Target, a methyl-accepting transducer domain-containing protein from Rhizobiaceae: MPSPDSIHDQSTSSVVESDRTEKSKLAHVDGNPQRSDVAHPIYGIVHVPFDLSVLFRTALVLTPSTAVVGNATAAMGRIEVASSRIGNIIEVIDDIAFQINLLALNAGIEAARAGQAGKGFAVVAQEVRELAQRSAGAAREIATLIGNSTAEVATGAGLVSETGGALLDISEHIVGISAQIEVIALSSQEQASSIAEVNVAITRLDQLTQSNATMAEETEAASWTLSGEADHLMDLVDRFDLGNNSGPAERMKAA

Starting design, a 65-residue minibinder: SSSSDDEARFAFFRWLARPLRANTKSPERRLIAAFVFAVLAAESSKPLSDDPDSRERWASILREF

Predicted structure:
């Protein structure tokens, strides 16, 4: 799993090891997280870690998806126009069937006035009237179906519109995420500068620790010299005859 | 159908065509009216005569649209 190694390499290893701390000081000055190299077509050149390729790929999908929604919207509009035109044609057919129904009624009345001479005409008039009535009924059934289809298209167009809105919301979120990543990149640069200052301070503490170790060695050496000088003085005191107190054995007892 | 029934049917649709055309002023409505007229004529007279004289008589009515 490369993710844990990436995290440790970026933050933990540089701080913990003193020899790498000295090399990290030089690498820190040269290293810049802002130089991570994903060119983003919507937001210009963005210096981001490799992990941000998901945002780039998501943005690439949004452009074709928006085009598909636009095409679907246009298709819904064309279907609506076609349904409206069919509805108009059916309305005309119903109106013509009604006119033929009235004309056939009038023809039947005139045929009755002609008596026997109009008998065949009257039969045809009644037959045509019945056909006109059936045609009007069929036209009304079709008009109902067209009305239902128009309602379904309106619902579908609404759903496509909502989908387009959701895609725009996602696009705005991607822009917001990119802005937040820029803030994080700037904060990371500040942290790198602070870590460089800490590395300087640690180097100075290491130098002081070494100086203290040297001083402790010198102090120890001086203490041994002083101890030896004190022993020598003790021997000189023991050999002096101070008043009536002069024997080496007596001085040793008093010591 | 008899020859007499055929003539009555033709006479009726010839009579019908003029007021129907007069009530349909726009070219679009007239085309639809001609189509409805033709369908009703065909349905009323099943089967239609195929001889050339009958076809010309019906064609002349439809040309008035």
């Amino acid at each position: 799993m490369p993710s844990p190694d990436s995290i440790h390499d970026q933050s933990t290893s540089s701080v913990v090891e003193s020899d790498r701390t000295e090399k990290s000081k030089l690498a820190h000055v040269d290293g810049n997280p802002q130089r991570s190299d994903v060119a983003h077509p919507i937001y210009g050149i963005v210096h981001v870690p490799f992990d941000l390729s998901v945002l780039f790929r998501t943005a690439l999908v949004l452009t074709p998806s928006t085009a598909v929604v636009g095409n679907a919207t246009a298709a819904m509009g064309r279907i609506e126009v076609a349904s409206s035109r069919i509805g108009n044609i059916i309305e005309v057919i119903d109106d013509i069937a009604f006119q033929i129904n009235l004309l056939a009624l009038n023809a039947g009345i005139e045929a009755a006035r002609a008596g026997q001479a109009g008998k065949g005409f009257a039969v045809v008039a009644q037959e045509v009237r019945e056909l006109a009535q059936r045609s009007a009924g069929a036209a009304r059934e079709i008009a109902t179906l067209i009305g239902n289809s128009t309602a379904e298209v309106a619902t579908g167009a609404g759903l496509v519109s909502e989908t387009g809105g959701a895609l725009l919301d996602i696009s705005e979120h991607i822009v917001g995420i990119s802005a937040q990543i820029e803030v994080i990149a700037l904060s990371s640069q500040e942290q790198a500068s602070s870590i460089a200052e800490v590395n300087v301070a640690i180097t100075r503490l290491d130098q002081l620790t070494q100086s203290n170790a040297t001083m402790a060695e010198e102090t120890e050496a001086a203490s041994w010299t002083l101890s030896g000088e004190a022993d020598h003085l003790m021997d000189l005191v023991d050999r002096f005859d101070l008043g009536n107190n002069s024997g080496p054995a007596e001085r040793m007892k008093a010591a | 159908s008899s020859s007499s029934d055929d003539e009555a049917r033709f006479a009726f649709f010839r009579w019908l065509a003029r007021p129907l055309r007069a009530n349909t002023k726009s070219p679009e409505r007239r085309l639809i009216a001609a189509f409805v007229f033709a369908v009703l004529a065909a349905e009323s007279s099943k089967p239609l005569s195929d001889d050339p004289d009958s076809r010309e008589r019906w064609a002349s009515i439809l040309r008035e649209f």

The site was a helical, largely nonpolar face of the target, running from I89 to A107 and from G120 to S135 and including the acidic residues D95 and E127. The binder met it with helices 1 and 2. All structures and outcomes described here were computed, not measured.

The first variant changed N to Q at position 23 in binder helix 1, where the asparagine grazed target Q99. This mutation raised the predicted affinity, and the variant became the current lead. The glutamine lightly touched both Q99 and L103 of the target. Its extra methylene may have improved its reach, although such faint contacts hardly explained the gain.

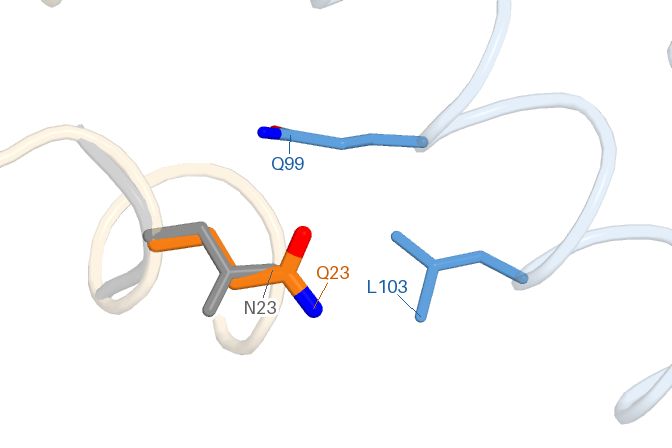
N to Q at position 23 beside target Q99 and L103, with the old side chain gray, the new one orange and target residues blue. These views use one predicted model apiece and draw its polar contacts as dashes; the description keeps to bonds found in a majority of the models.

The next variant combined R to Y at position 9, L to W at 20, Q to I at 23 and R to V at 29. Binder R9 and R29 had rested on target V124 and V92 and formed salt bridges with E127 and D95, respectively. L20 had contacted target I100, and Q23 had skimmed Q99 and L103. The modelled interaction suffered badly, and no reliable binding mode emerged. Lost charge pairs or crowding by tryptophan were plausible but inseparable causes.

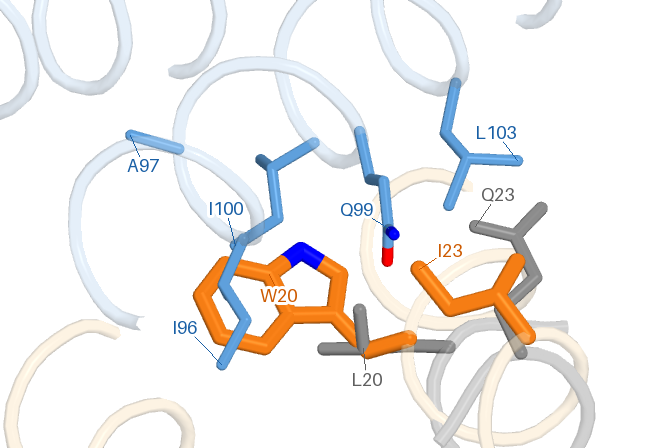
L to W at position 20 and Q to I at 23, overlaid on the lead's pose with target I96, A97, Q99, I100 and L103.

Another variant changed R to L at position 9, F to W at 13, L to A at 16 and A to L at 33. The original residues had met target V124 and E127 (R9), V128 (F13), L103 (L16) and I96 (A33). Introducing these mutations sharply lowered the predicted affinity and left the binder's placement uncertain. All the replacements were nonpolar, which suggested that hydrophobicity was insufficient without matching shape or charge.

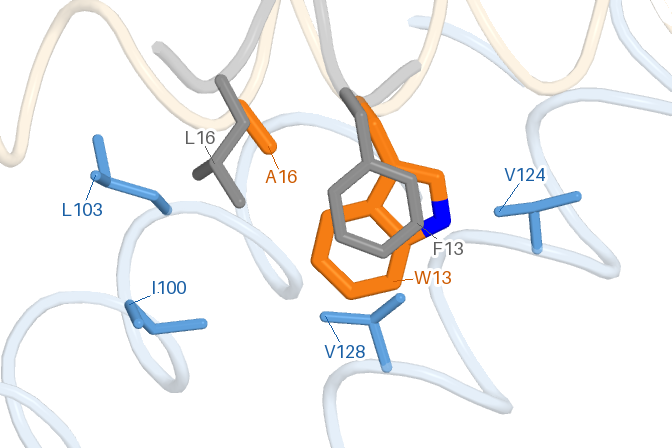
L to A at position 16 and F to W at 13, overlaid on the lead's pose with target I100, L103, V124 and V128.

L to Y at position 20 altered only the helix 1 leucine lying against target I100. Much weaker binding was computed, with no well-defined complex. A rigid ring tipped with a hydroxyl probably fitted this aliphatic patch poorly.

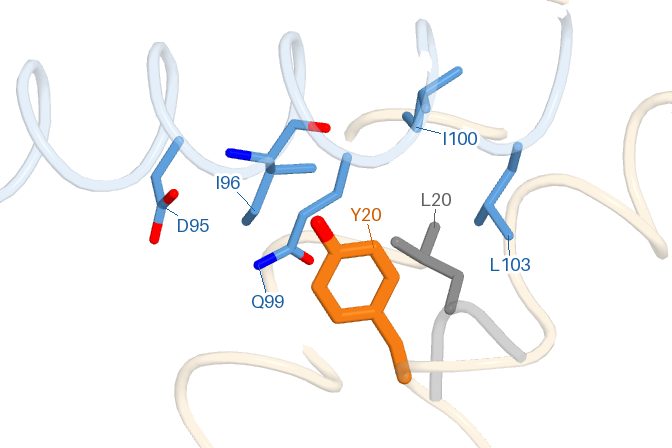
L to Y at position 20, overlaid on the lead's pose with target D95, I96, Q99, I100 and L103.

R to Y at position 9 and Q to I at 23 were then combined with L to I at 20 and E to R at 43. Binder E43, in helix 2, had leaned on target L131, while the others had contacted V124, E127, Q99, L103 and I100. The result was a large loss in predicted binding relative to the current lead. No contacts could be assigned reliably. Removal of the salt bridge to target E127 may have contributed, but no mutation was isolated.

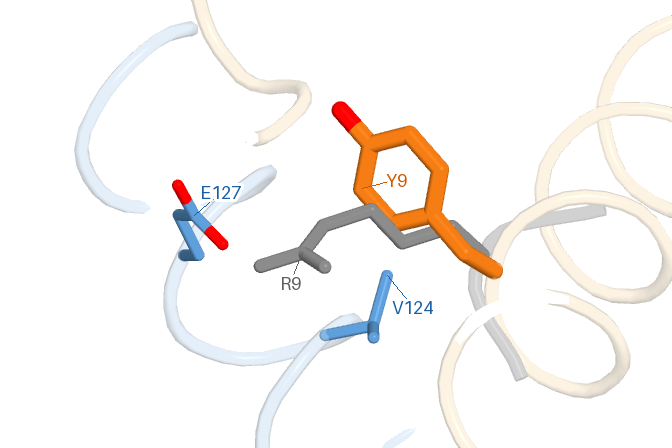
R to Y at position 9, with target V124 and E127.

F to D at position 12 replaced a helix 1 ring nestled among target A104, A107, F121, V124, A125 and V128. This mutation greatly lowered the expected affinity, and the binder had no settled position. Burying a carboxylate in that nonpolar pocket would presumably have cost hydration without supplying a partner charge.

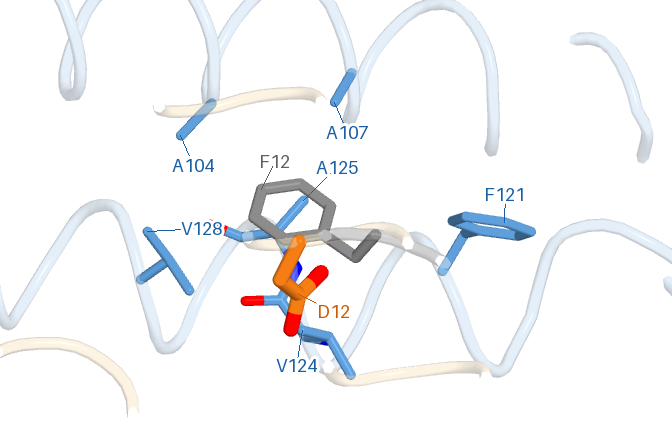
F to D at position 12, overlaid on the lead's pose with target A104, A107, F121, V124, A125 and V128.

F to M at position 12 offered the same pocket a flexible, nonpolar side chain. The predicted interaction suffered severely, again without a trustworthy arrangement. Together with the aspartate result, this suggested that the pocket needed the bulk and flat shape of phenylalanine as well as its hydrophobicity.

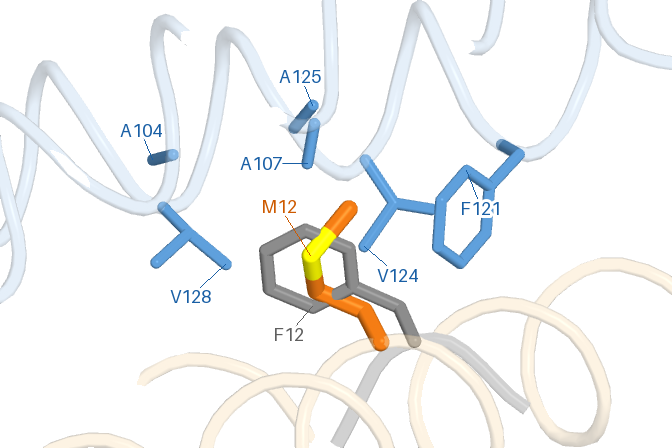
F to M at position 12, with target A104, A107, F121, V124, A125 and V128.

L to S at position 40 changed a helix 2 residue that had touched target I100 and L131. Introducing serine markedly reduced the modelled affinity, and the interface was left unresolved. The short, polar side chain probably could not span these hydrophobic residues, which lay on separate target helices.

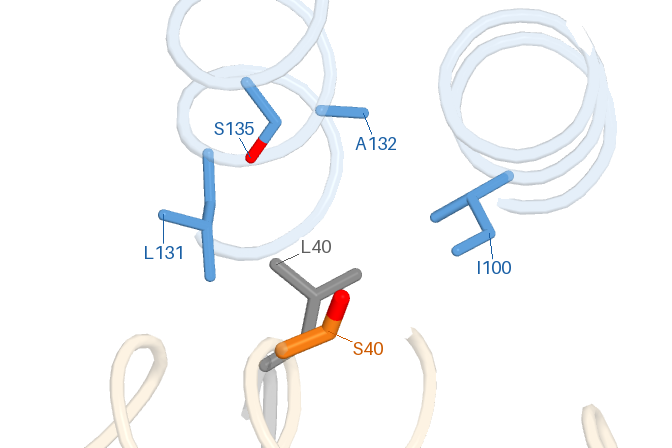
L to S at position 40, with target I100, L131, A132 and S135.

The next variant carried F to L at position 13, W to M at 15, Q to W at 23 and V to M at 36. Binder F13 had covered target V128, W15 had lain over L103 and A107, Q23 had brushed Q99 and L103, and V36 had met I93 and I96. Far weaker binding was computed, and the complex could not be placed with confidence. Losing the aromatic rings at 13 and 15 may have loosened the packing, though added bulk at 23 or 36 could also have interfered.

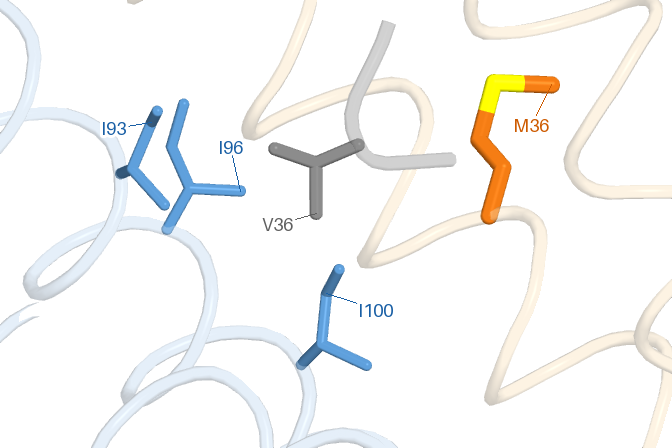
V to M at position 36, overlaid on the lead's pose with target I93, I96 and I100.

R to Y at position 9 was next joined by F to R at 12, R to K at 29 and I to M at 32. These replaced both salt-bridging arginines, the pocket phenylalanine and an isoleucine set among target I89, V92, I93 and I96. Predicted binding fell far below that of the current lead, with no dependable geometry. Given the single mutations at position 12, arginine there was a likely contributor, but its share was unknown.

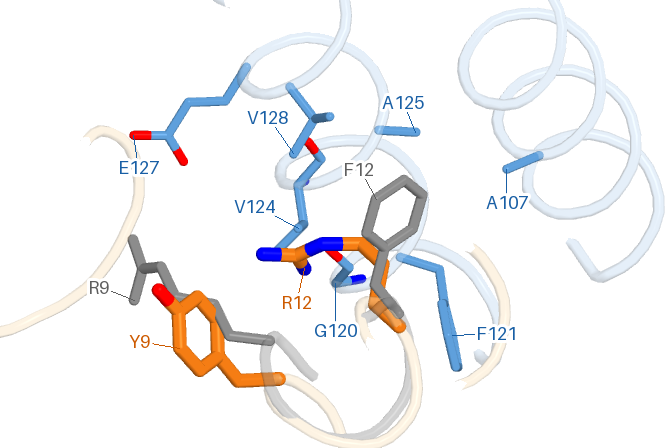
F to R at position 12 and R to Y at 9, overlaid on the lead's pose with target A107, G120, F121, V124, A125, E127 and V128.

L to S at position 20 put a small, polar residue where leucine had met target I100. This mutation lowered the predicted affinity steeply and left no clear binding mode. Since tyrosine had fared similarly, the position appeared to need a nonpolar side chain of about leucine's size.

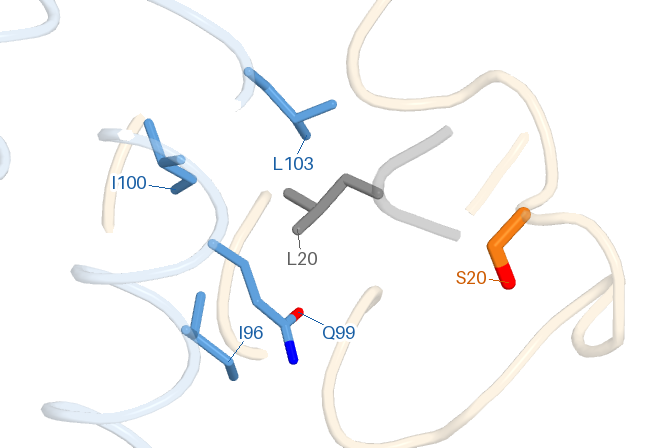
L to S at position 20, overlaid on the lead's pose with target I96, Q99, I100 and L103.

P to Q at position 19 replaced a helix 1 proline that had rested on target L103. The modelled interaction benefited, and this variant, which retained Q23, became the current lead. Q19 kept the L103 contact, while binder L16 gained target I100 and binder F12 lost A107. Proline cannot donate a backbone hydrogen bond, so its removal may have let the helix settle more regularly against the target.

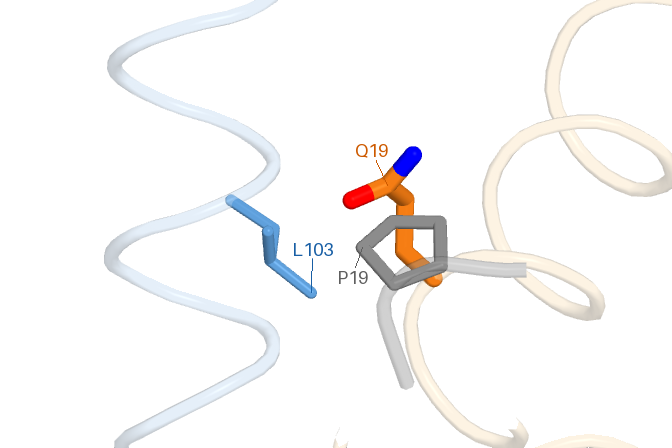
P to Q at position 19, with target L103.

The following variant changed F to L at position 10, L to F at 40, P to K at 47 and E to G at 64. Of the original residues, only L40 had steadily touched the target, at I100 and L131. Introducing these mutations raised the predicted affinity, and all four passed into the current lead. F40 kept the leucine's contacts and extended to target V128, A132 and S135, while K47, also in helix 2, formed a salt bridge with target E127. Binder A11 and F13 picked up target F121 and V124, respectively, whereas L10 and G64 made no persistent contact. The broader ring and the new charge pair were plausible sources of the gain, but neither was tested alone.

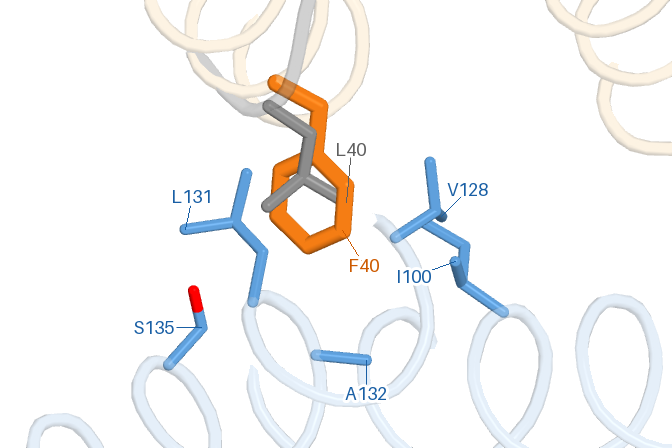
L to F at position 40, with target I100, V128, L131, A132 and S135.

F to E at position 13 replaced the helix 1 ring that now covered target V124 and V128. Much weaker binding was computed, and no credible complex was obtained. Glutamate probably covered the valines poorly and may have been repelled by nearby target E127.

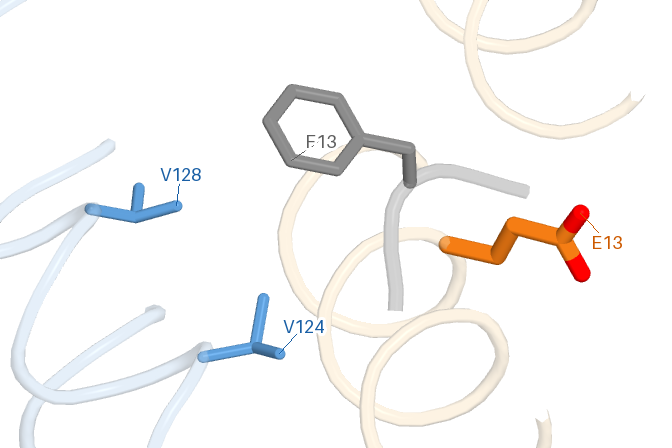
F to E at position 13, overlaid on the lead's pose with target V124 and V128.

R to K at position 29 exchanged the helix 2 arginine that had lain on target V92 and paired with D95. Predicted binding was about level with that of the current lead, which was retained. The lysine only grazed target V92 and I96 and made no salt bridge, suggesting that the pairing with D95 contributed little.

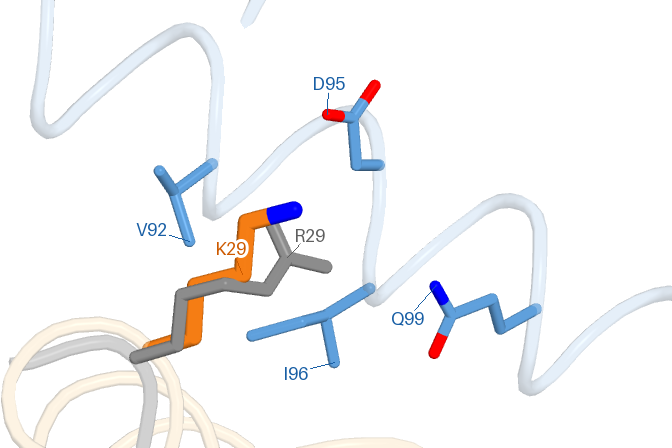
R to K at position 29, with target V92, D95, I96 and Q99.

The best design overall carried L10, Q19, Q23, F40, K47 and G64. It had a confidently modelled interface and was predicted to bind far better than the starting design.

Its sequence was: SSSSDDEARLAFFRWLARQLRAQTKSPERRLIAAFVFAVFAAESSKKLSDDPDSRERWASILRGF

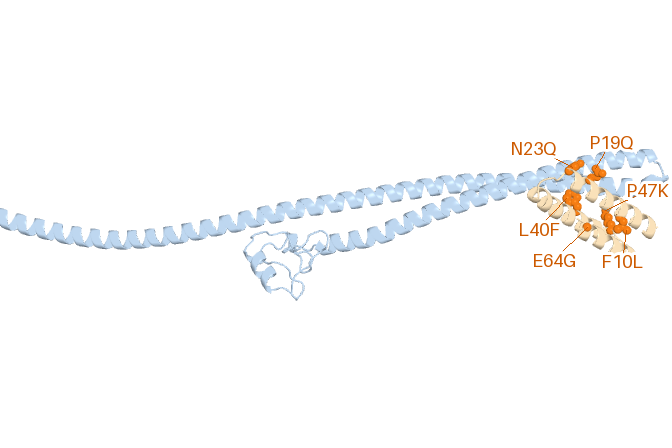
The whole final complex, with the target pale blue, the binder pale orange and side chains that differ from the start as orange spheres.

Overall, the predictions favored a closely fitted hydrophobic face on binder helices 1 and 2. Single mutations supported phenylalanine at 12 in the pocket beside target F121, phenylalanine at 13 over V124 and V128, leucine at 20 against I100, and a large nonpolar residue at 40 near L131, where the best design had phenylalanine. Binder W15, L16, I32, A33 and V36 completed this face but were not tested individually. Glutamine was preferred to proline at 19 and to asparagine at 23. Basic residues at 9 and 47 complemented target E127, although their separate value was unresolved, and position 29 accepted arginine or lysine. The predictions disfavored acidic residues at 12 or 13, serine at 20 or 40, and apparent mismatches of shape such as methionine at 12 or tyrosine at 20.